Researcher: The target is a galectin from Crassostrea gigas, possibly a single domain of it.

Target sequence: MKKLRKPAVEWLPGRLQTGSWVTLQAIPKKNWQQFVINFVCDGKESGDIAFHFNVRKSDRQVFRNSCQNGVWGQEERETPFFPFDSGHASEIVFFVNNDKFMTFVNGQSFIEFKHRLPLERITHLFMDGDCNFYEPEIFV

Starting minibinder: MPHQKLNEAQLREDLEVLRGALRRLRRAIRRNEAAGATPGDPAYASHLRTRARFERMLATYEGRYAEVRA

Folding the sequences together gives this model.
């Protein structure tokens, strides 16, 4: 798998639909504080964010939200376990269900995020922060 | 609708979608093999790894479903 230069932008090869998934490998750096994975809309660098997935070390929480027309929605941060650690690969799967994203970390069910914006608006992933990212596997 | 019944129904639907995704992936693998793909082919190797990953995910999720029904 190819390591990505950050900020990383990875275009979807088609529209996400029920049964689609995105798998990526993330390795937090030594002394990391946070990293982010955004599902971004409309082919824009600063477009609406359908699903913001922000991992914060000090909080030991993943903050999830959406951003539409520059306005953040309701933040969700309930985090059942916190598997992210420096130098350790986390395999993160974002699986698209009818009404929500389901996520898995290293094969374990993690958090869910109900769809707030239409899936068909999502055009690319944006990845940044104190983490090494590798080219995602995308199945639409 | 009772709360327990709703949660069970949602987990059952989630599980069916995961199973459907695995079926689609298995079909893609079979198409690769029919076309002569070998483990040296990067796309085919990637599909094989993903199948193994999904089989593990499915097992984990089936465990969650069994616990809800217990």
């Amino acid at each position: 798998m190819k390591k990505l230069r950050k900020p990383a932008v990875e275009w979807l090869p088609g529209r996400l639909q029920t049964g689609s998934w995105v798998t990526l490998q993330a390795i937090p750096k030594k002394n990391w504080q946070q990293f982010v994975i955004n599902f971004v809309c409309d082919g824009k660098e600063s477009g609406d964010i359908a699903f913001h997935f922000n991992v914060r070390k000090s909080d030991r929480q993943v903050f999830r939200n959406s951003c539409q027309n520059g306005v953040w929605g309701q933040e969700e941060r309930e985090t059942p376990f916190f598997p992210f650690d420096s130098g350790h690969a986390s395999e993160i799967v974002f699986f698209v269900n009818n009404d929500k994203f389901m996520t898995f970390v290293n094969g374990q069910s993690f958090i869910e995020f109900k769809h707030r914006l239409p899936l068909e608006r999502i055009t690319h992933l944006f990845m940044d922060g104190d983490c090494n990212f590798y080219e995602p596997e995308i199945f639409v | 609708m009772p709360h327990q019944k709703l949660n069970e129904a949602q987990l059952r639907e989630d599980l069916e979608v995961l199973r459907g995704a695995l079926r689609r992936l298995r079909r893609a693998i079979r198409r690769n093999e029919a076309a002569g793909a070998t483990p040296g082919d990067p796309a085919y190797a990637s599909h094989l790894r993903t199948r193994a990953r999904f089989e593990r995910m499915l097992a984990t999720y089936e465990g969650r479903y069994a616990e809800v029904r217990a």

Modeller: Every structure and binding outcome discussed here is computed, not measured.

Researcher: The first mutant is L to R at position 18, in the binder's helix 1, where the leucine rests against the target's F95. What happens?

Modeller: Predicted affinity is lower, so the starting design remains the parent sequence. The arginine reaches the target's F95, M102 and F104, while binder Y61 loses hold of the last two. A charge is probably unwelcome on this hydrophobic patch.

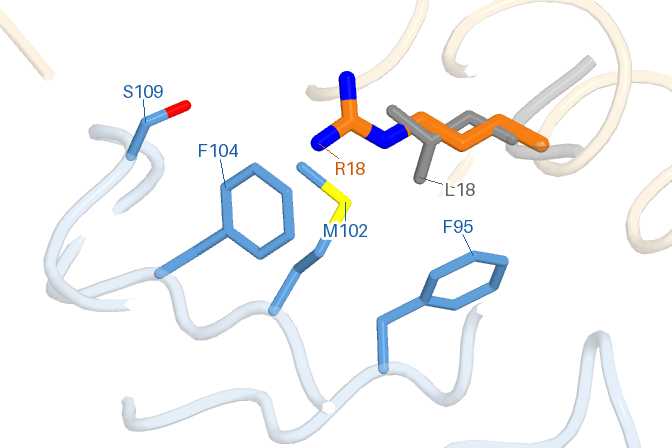
L to R at position 18 beside target F95, M102 and F104, with the old side chain gray, the new one orange and target residues blue. Only one of the repeated predictions is pictured each time, with dashes for its possible hydrogen bonds; the description keeps to bonds found in a majority of the models.

Researcher: What about Y to M at position 61, in helix 2? The tyrosine lies on the target's M102 and F104.

Modeller: Predicted affinity is about the same, and the substitution is not kept. Methionine touches only F104, which suggests the tyrosine ring brings little net benefit.

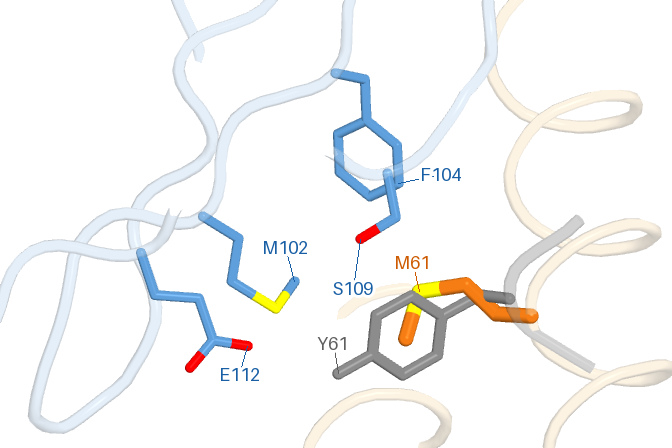
Y to M at position 61, with target M102, F104, S109 and E112.

Researcher: And L to V at position 25, where helix 1 meets the target's W21?

Modeller: That gives a predicted gain, and this mutant becomes the parent sequence. Valine has no steady target contact itself. However, binder R49 gains a salt bridge to target E137, R53 reaches target V93 and Y61 hydrogen-bonds to target E112, although binder T50 loses its hydrogen bond to E137. The shorter side chain may let the helices settle better.

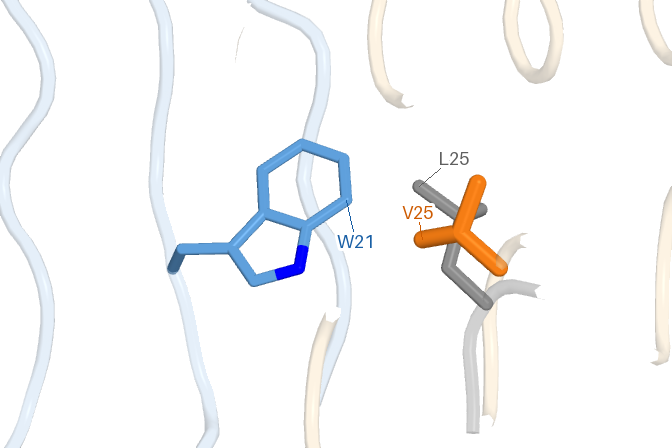
L to V at position 25, with target W21.

Researcher: Binder M57, in helix 2, sits against the target's V93 and F104. What does M to L at position 57 do?

Modeller: Predicted affinity falls sharply, so methionine stays. Leucine keeps F104 but misses V93, as binder R53 now does too. Both side chains are hydrophobic, so shape is the likely issue: flexible, unbranched methionine can fit where branched leucine cannot.

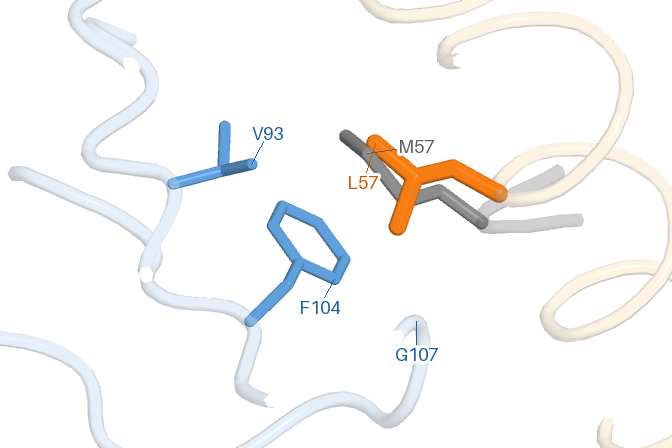
M to L at position 57, with target V93, F104 and G107.

Researcher: Take F to H at position 54, in helix 2. The phenylalanine nestles against the target's W21 and F95.

Modeller: This is expected to reduce affinity and is dropped. Histidine touches the same residues, but its smaller, more polar ring is probably a poorer partner for those aromatics.

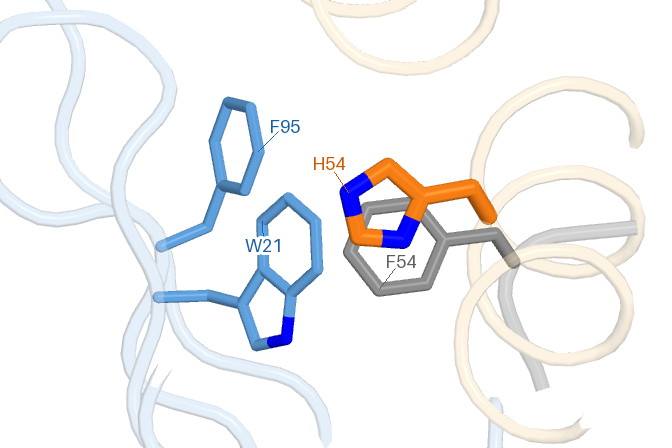
F to H at position 54, with target W21 and F95.

Researcher: How about R to K at position 49, the helix 2 arginine that forms a salt bridge with the target's E137?

Modeller: Predicted affinity hardly moves, and the parent sequence stands. Lysine makes no lasting target contact, while binder T60 picks up target Q108. This salt bridge appears dispensable.

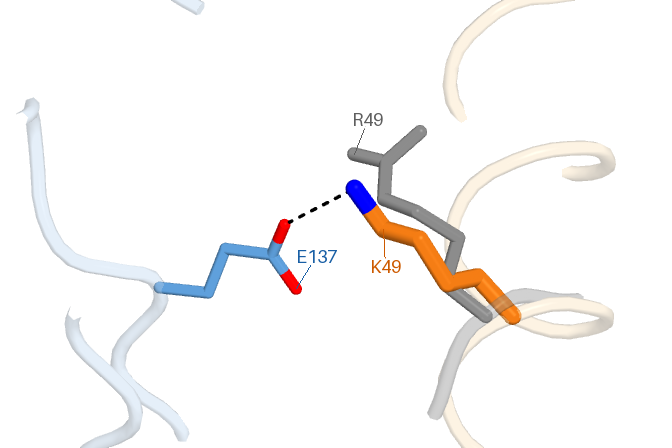
R to K at position 49, with target E137.

Researcher: Now Y to H at position 61. In the parent sequence, the tyrosine touches the target's M102 and F104 and hydrogen-bonds to its E112.

Modeller: Predicted affinity rises sharply, and the histidine is carried forward. It touches only F104, and the binder shifts on the target. Binder E13 takes over from D14 in pairing with target K100 and touching M102, though it comes near the like-charged E112. Shorter than tyrosine or methionine, histidine may leave room for a better overall fit.

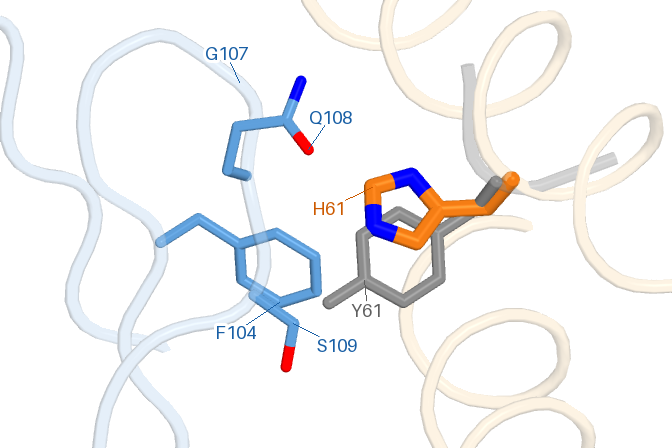
Y to H at position 61, the old binder laid onto the new pose, with target F104, G107, Q108 and S109.

Researcher: Binder F54 now contacts the target's W21, V93 and F95. What comes of F to R at position 54?

Modeller: A large predicted loss, so phenylalanine stays. Arginine still meets W21 and F95 and hydrogen-bonds to target T23, but it loses V93. That bond probably cannot repay the cost of putting a charge among hydrophobic residues.

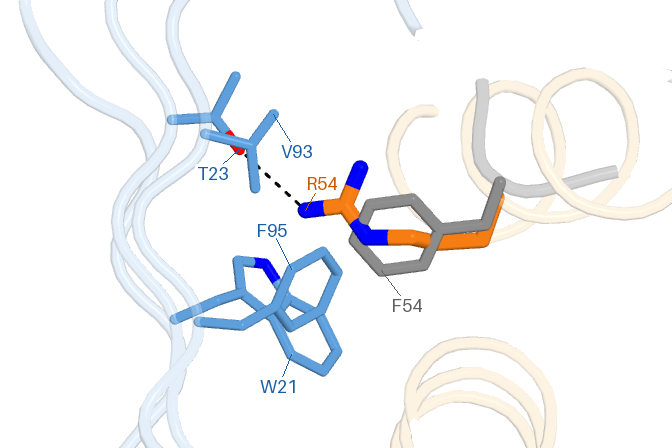
F to R at position 54, with target W21, T23, V93 and F95.

Researcher: Consider E to V at position 13, in helix 1. The glutamate pairs with the target's K100, touches its M102 and lies near its E112.

Modeller: Predicted affinity is essentially unchanged, and valine is not adopted. It keeps only the M102 contact. Losing the attraction to K100 may be offset by losing the repulsion from E112.

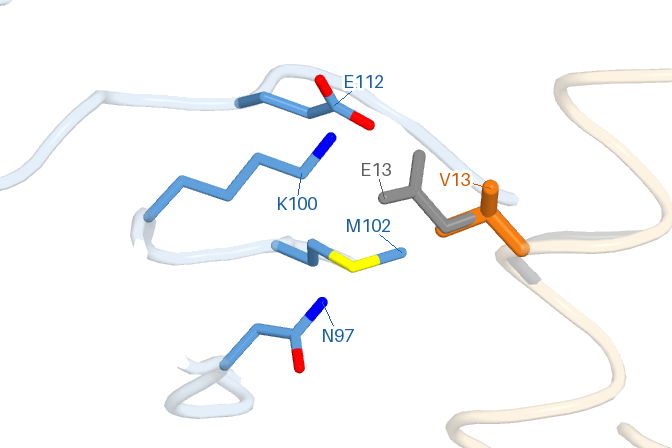
E to V at position 13, with target N97, K100, M102 and E112.

Researcher: What of R to H at position 53? This helix 2 arginine lies along the target's T23 and E91, with salt bridges to its E91 and E137.

Modeller: Predicted affinity is much lower, and the parent sequence is retained. Histidine ends up at a different site, against target F104, G107 and Q108, hydrogen-bonding to the G107 backbone. Short and mostly uncharged, it presumably cannot hold the glutamates that help position the binder.

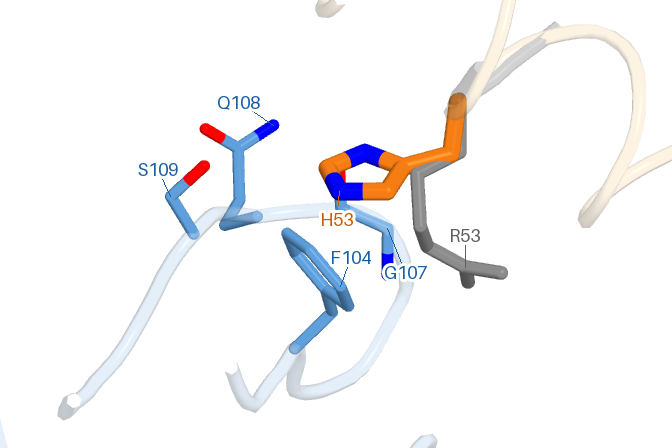
R to H at position 53, the old binder laid onto the new pose, with target F104, G107, Q108 and S109.

Researcher: And V to T at position 17, where helix 1 presses on the target's F95, M102 and F104?

Modeller: Predicted affinity falls steeply, so valine stays. Threonine keeps F95 but leaves M102 and F104, hydrogen-bonding to target N97 instead. The binder shifts, and its D14 replaces E13 at target K100. The two side chains are nearly the same shape, so the likely cause is exchanging a methyl for a hydroxyl on a hydrophobic surface.

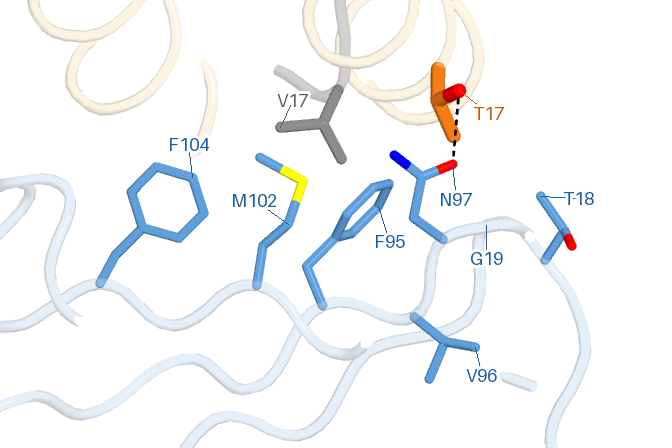
V to T at position 17, with nearby target residues including F95, N97, M102 and F104.

Researcher: Suppose the substitution is F to L at position 54, replacing the ring that spans the target's W21, V93 and F95.

Modeller: It is expected to reduce affinity greatly and is discarded. Leucine reaches only F95, and the binder again shifts so that its D14 pairs with target K100. Taken with histidine and arginine, this suggests the site needs a large, flat side chain as well as a nonpolar one.

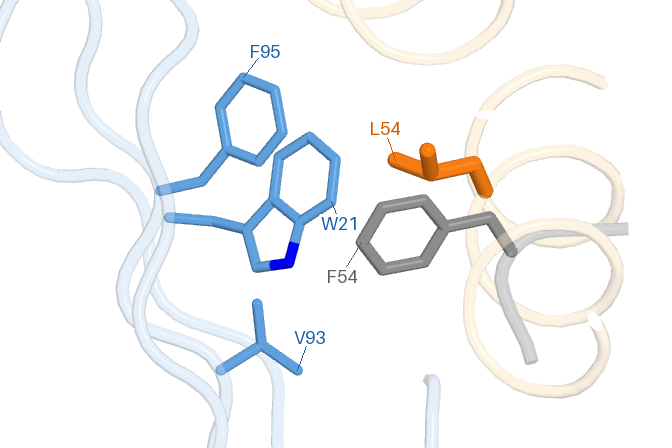
F to L at position 54, with target W21, V93 and F95.

Researcher: Binder H61 leans on the target's F104. How does H to S at position 61 fare?

Modeller: There is no clear change in predicted affinity, and histidine remains. Serine only grazes F104, while binder M57 gains target V93. The earlier predicted gain therefore seems not to depend on the histidine ring.

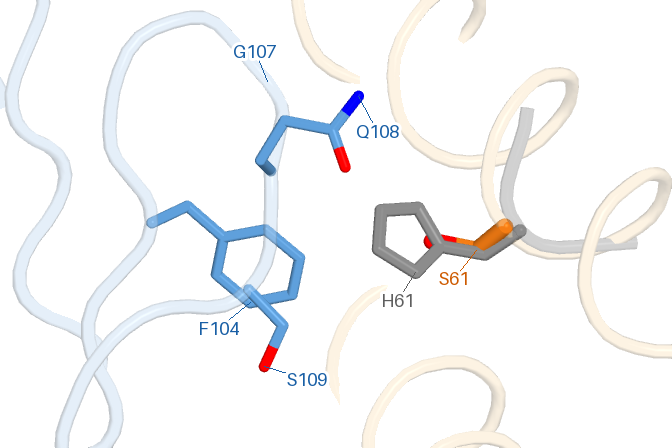
H to S at position 61, with target F104, G107, Q108 and S109.

Researcher: What about A to E at position 21? This helix 1 alanine is tucked against the target's W21 and F95.

Modeller: The predicted loss is large, so alanine stays. Glutamate touches target G19 and F95 but not W21, and binder V17 and L18 both come off target F104. A longer, charged side chain probably stops the helix from lying close to the aromatic surface.

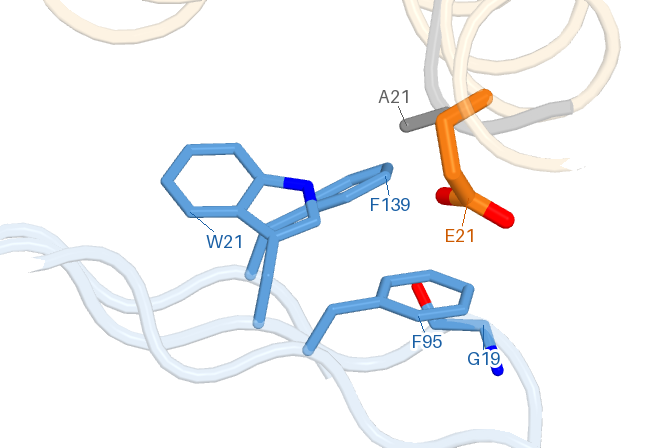
A to E at position 21, with target G19, W21, F95 and F139.

Researcher: And H to A at position 61, again replacing the histidine beside the target's F104?

Modeller: Predicted affinity holds level, and the parent sequence is unchanged. Alanine has no consistent target contact. Since histidine, serine and alanine do about equally well, the benefit likely comes from removing a long side chain.

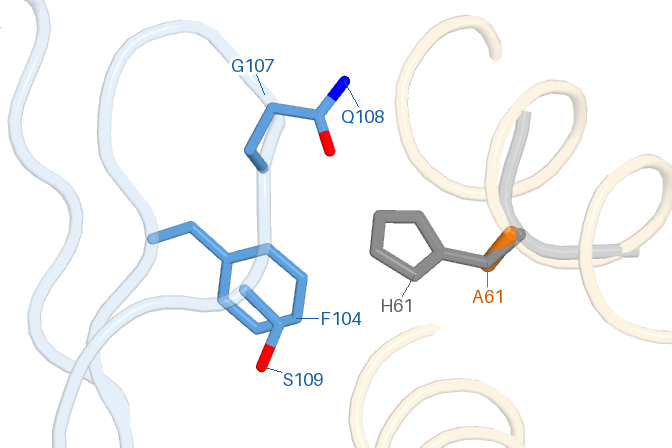
H to A at position 61, with target F104, G107, Q108 and S109.

Researcher: In the binder's N-terminal loop, H3 has no steady contact with the target. What does H to R at position 3 do?

Modeller: It makes little difference to predicted affinity and is not kept. Arginine finds no stable partner either, so its charge apparently has nothing to act on.

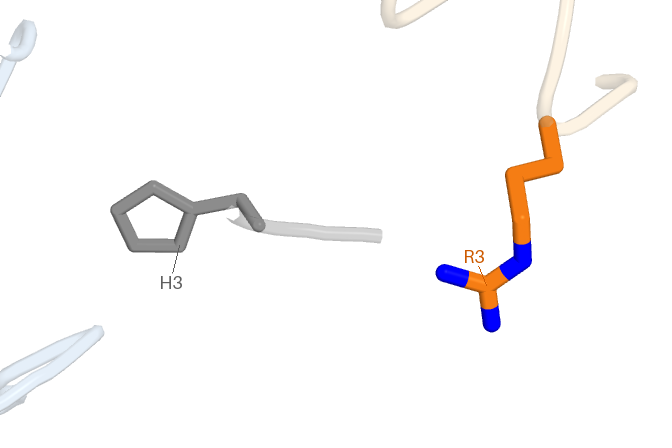
H to R at position 3, the old binder laid onto the new pose, with no target residue close enough to draw.

Researcher: Take D to T at position 14, in helix 1. The aspartate now sits against the target's F104 and hydrogen-bonds to its S109.

Modeller: Predicted affinity is higher, and this becomes the parent sequence. Threonine keeps F104 and gives up the hydrogen bond. The binder's N-terminal loop also engages, with P2 on target F81, H3 on target Q108 and Q4 on target P80. An uncharged side chain with a methyl group probably suits F104 better than a carboxylate does, and the loop contacts may help.

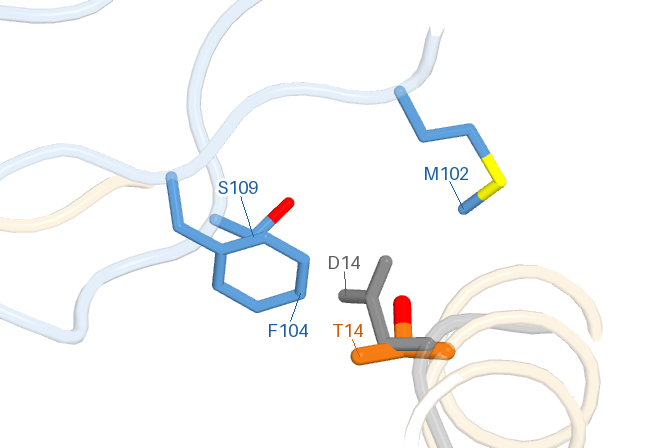
D to T at position 14, with target M102, F104 and S109.

Researcher: How about E to N at position 13? The glutamate still pairs with the target's K100, beside its M102 and E112.

Modeller: Predicted affinity stays much the same, so glutamate remains. Asparagine only brushes those residues and target N97. As with valine, removing the charge may cancel an attraction and a repulsion together.

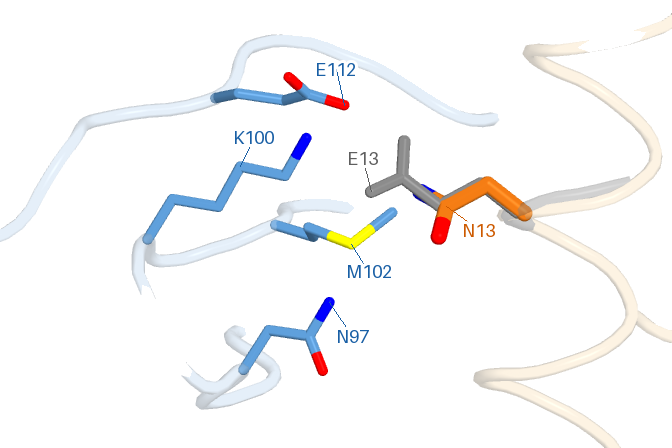
E to N at position 13, with target N97, K100, M102 and E112.

Researcher: And R to E at position 53, where the arginine touches the target's T23 and bridges its E91 and E137?

Modeller: Predicted affinity is far lower, and arginine stays. Glutamate loses both salt bridges and, like histidine, ends up by target F104. The acidic pair would be expected to repel it, and both substitutions point to a need for a long, positive side chain.

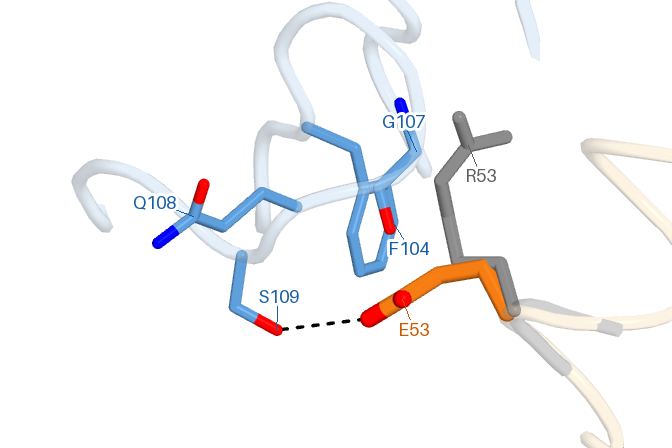
R to E at position 53, the old binder laid onto the new pose, with target F104, G107, Q108 and S109.

Researcher: Which design is best overall?

Modeller: The one combining D to T at position 14, L to V at position 25 and Y to H at position 61. Its predicted affinity is far higher than the starting design's, and its interface is modelled with confidence.

Its sequence is: MPHQKLNEAQLRETLEVLRGALRRVRRAIRRNEAAGATPGDPAYASHLRTRARFERMLATHEGRYAEVRA

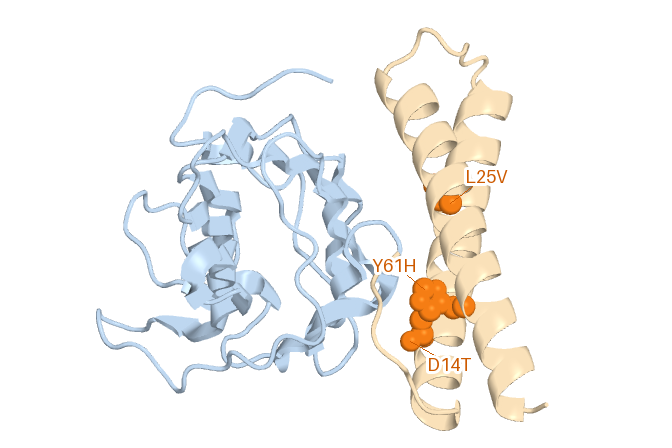
The final complex, with the target pale blue, the binder pale orange and side chains that differ from the start as orange spheres.

Researcher: What does this target want from a binder?

Modeller: The predictions favor close, nonpolar coverage of the target's W21, V93, F95, M102 and F104. On the binder, that means hydrophobic V17 and L18, a small A21, a large aromatic F54 and a flexible M57. They also favor R53 reaching the target's E91 and E137, whereas the salt bridges from binder positions 13 and 49 look optional.

Around that core, they favor uncharged threonine at binder position 14, compact valine at 25, and histidine or something smaller at 61. They argue against charged or polar side chains at 17, 18, 21 and 54, against histidine or an acid at 53, and against assuming leucine can stand in for F54 or M57.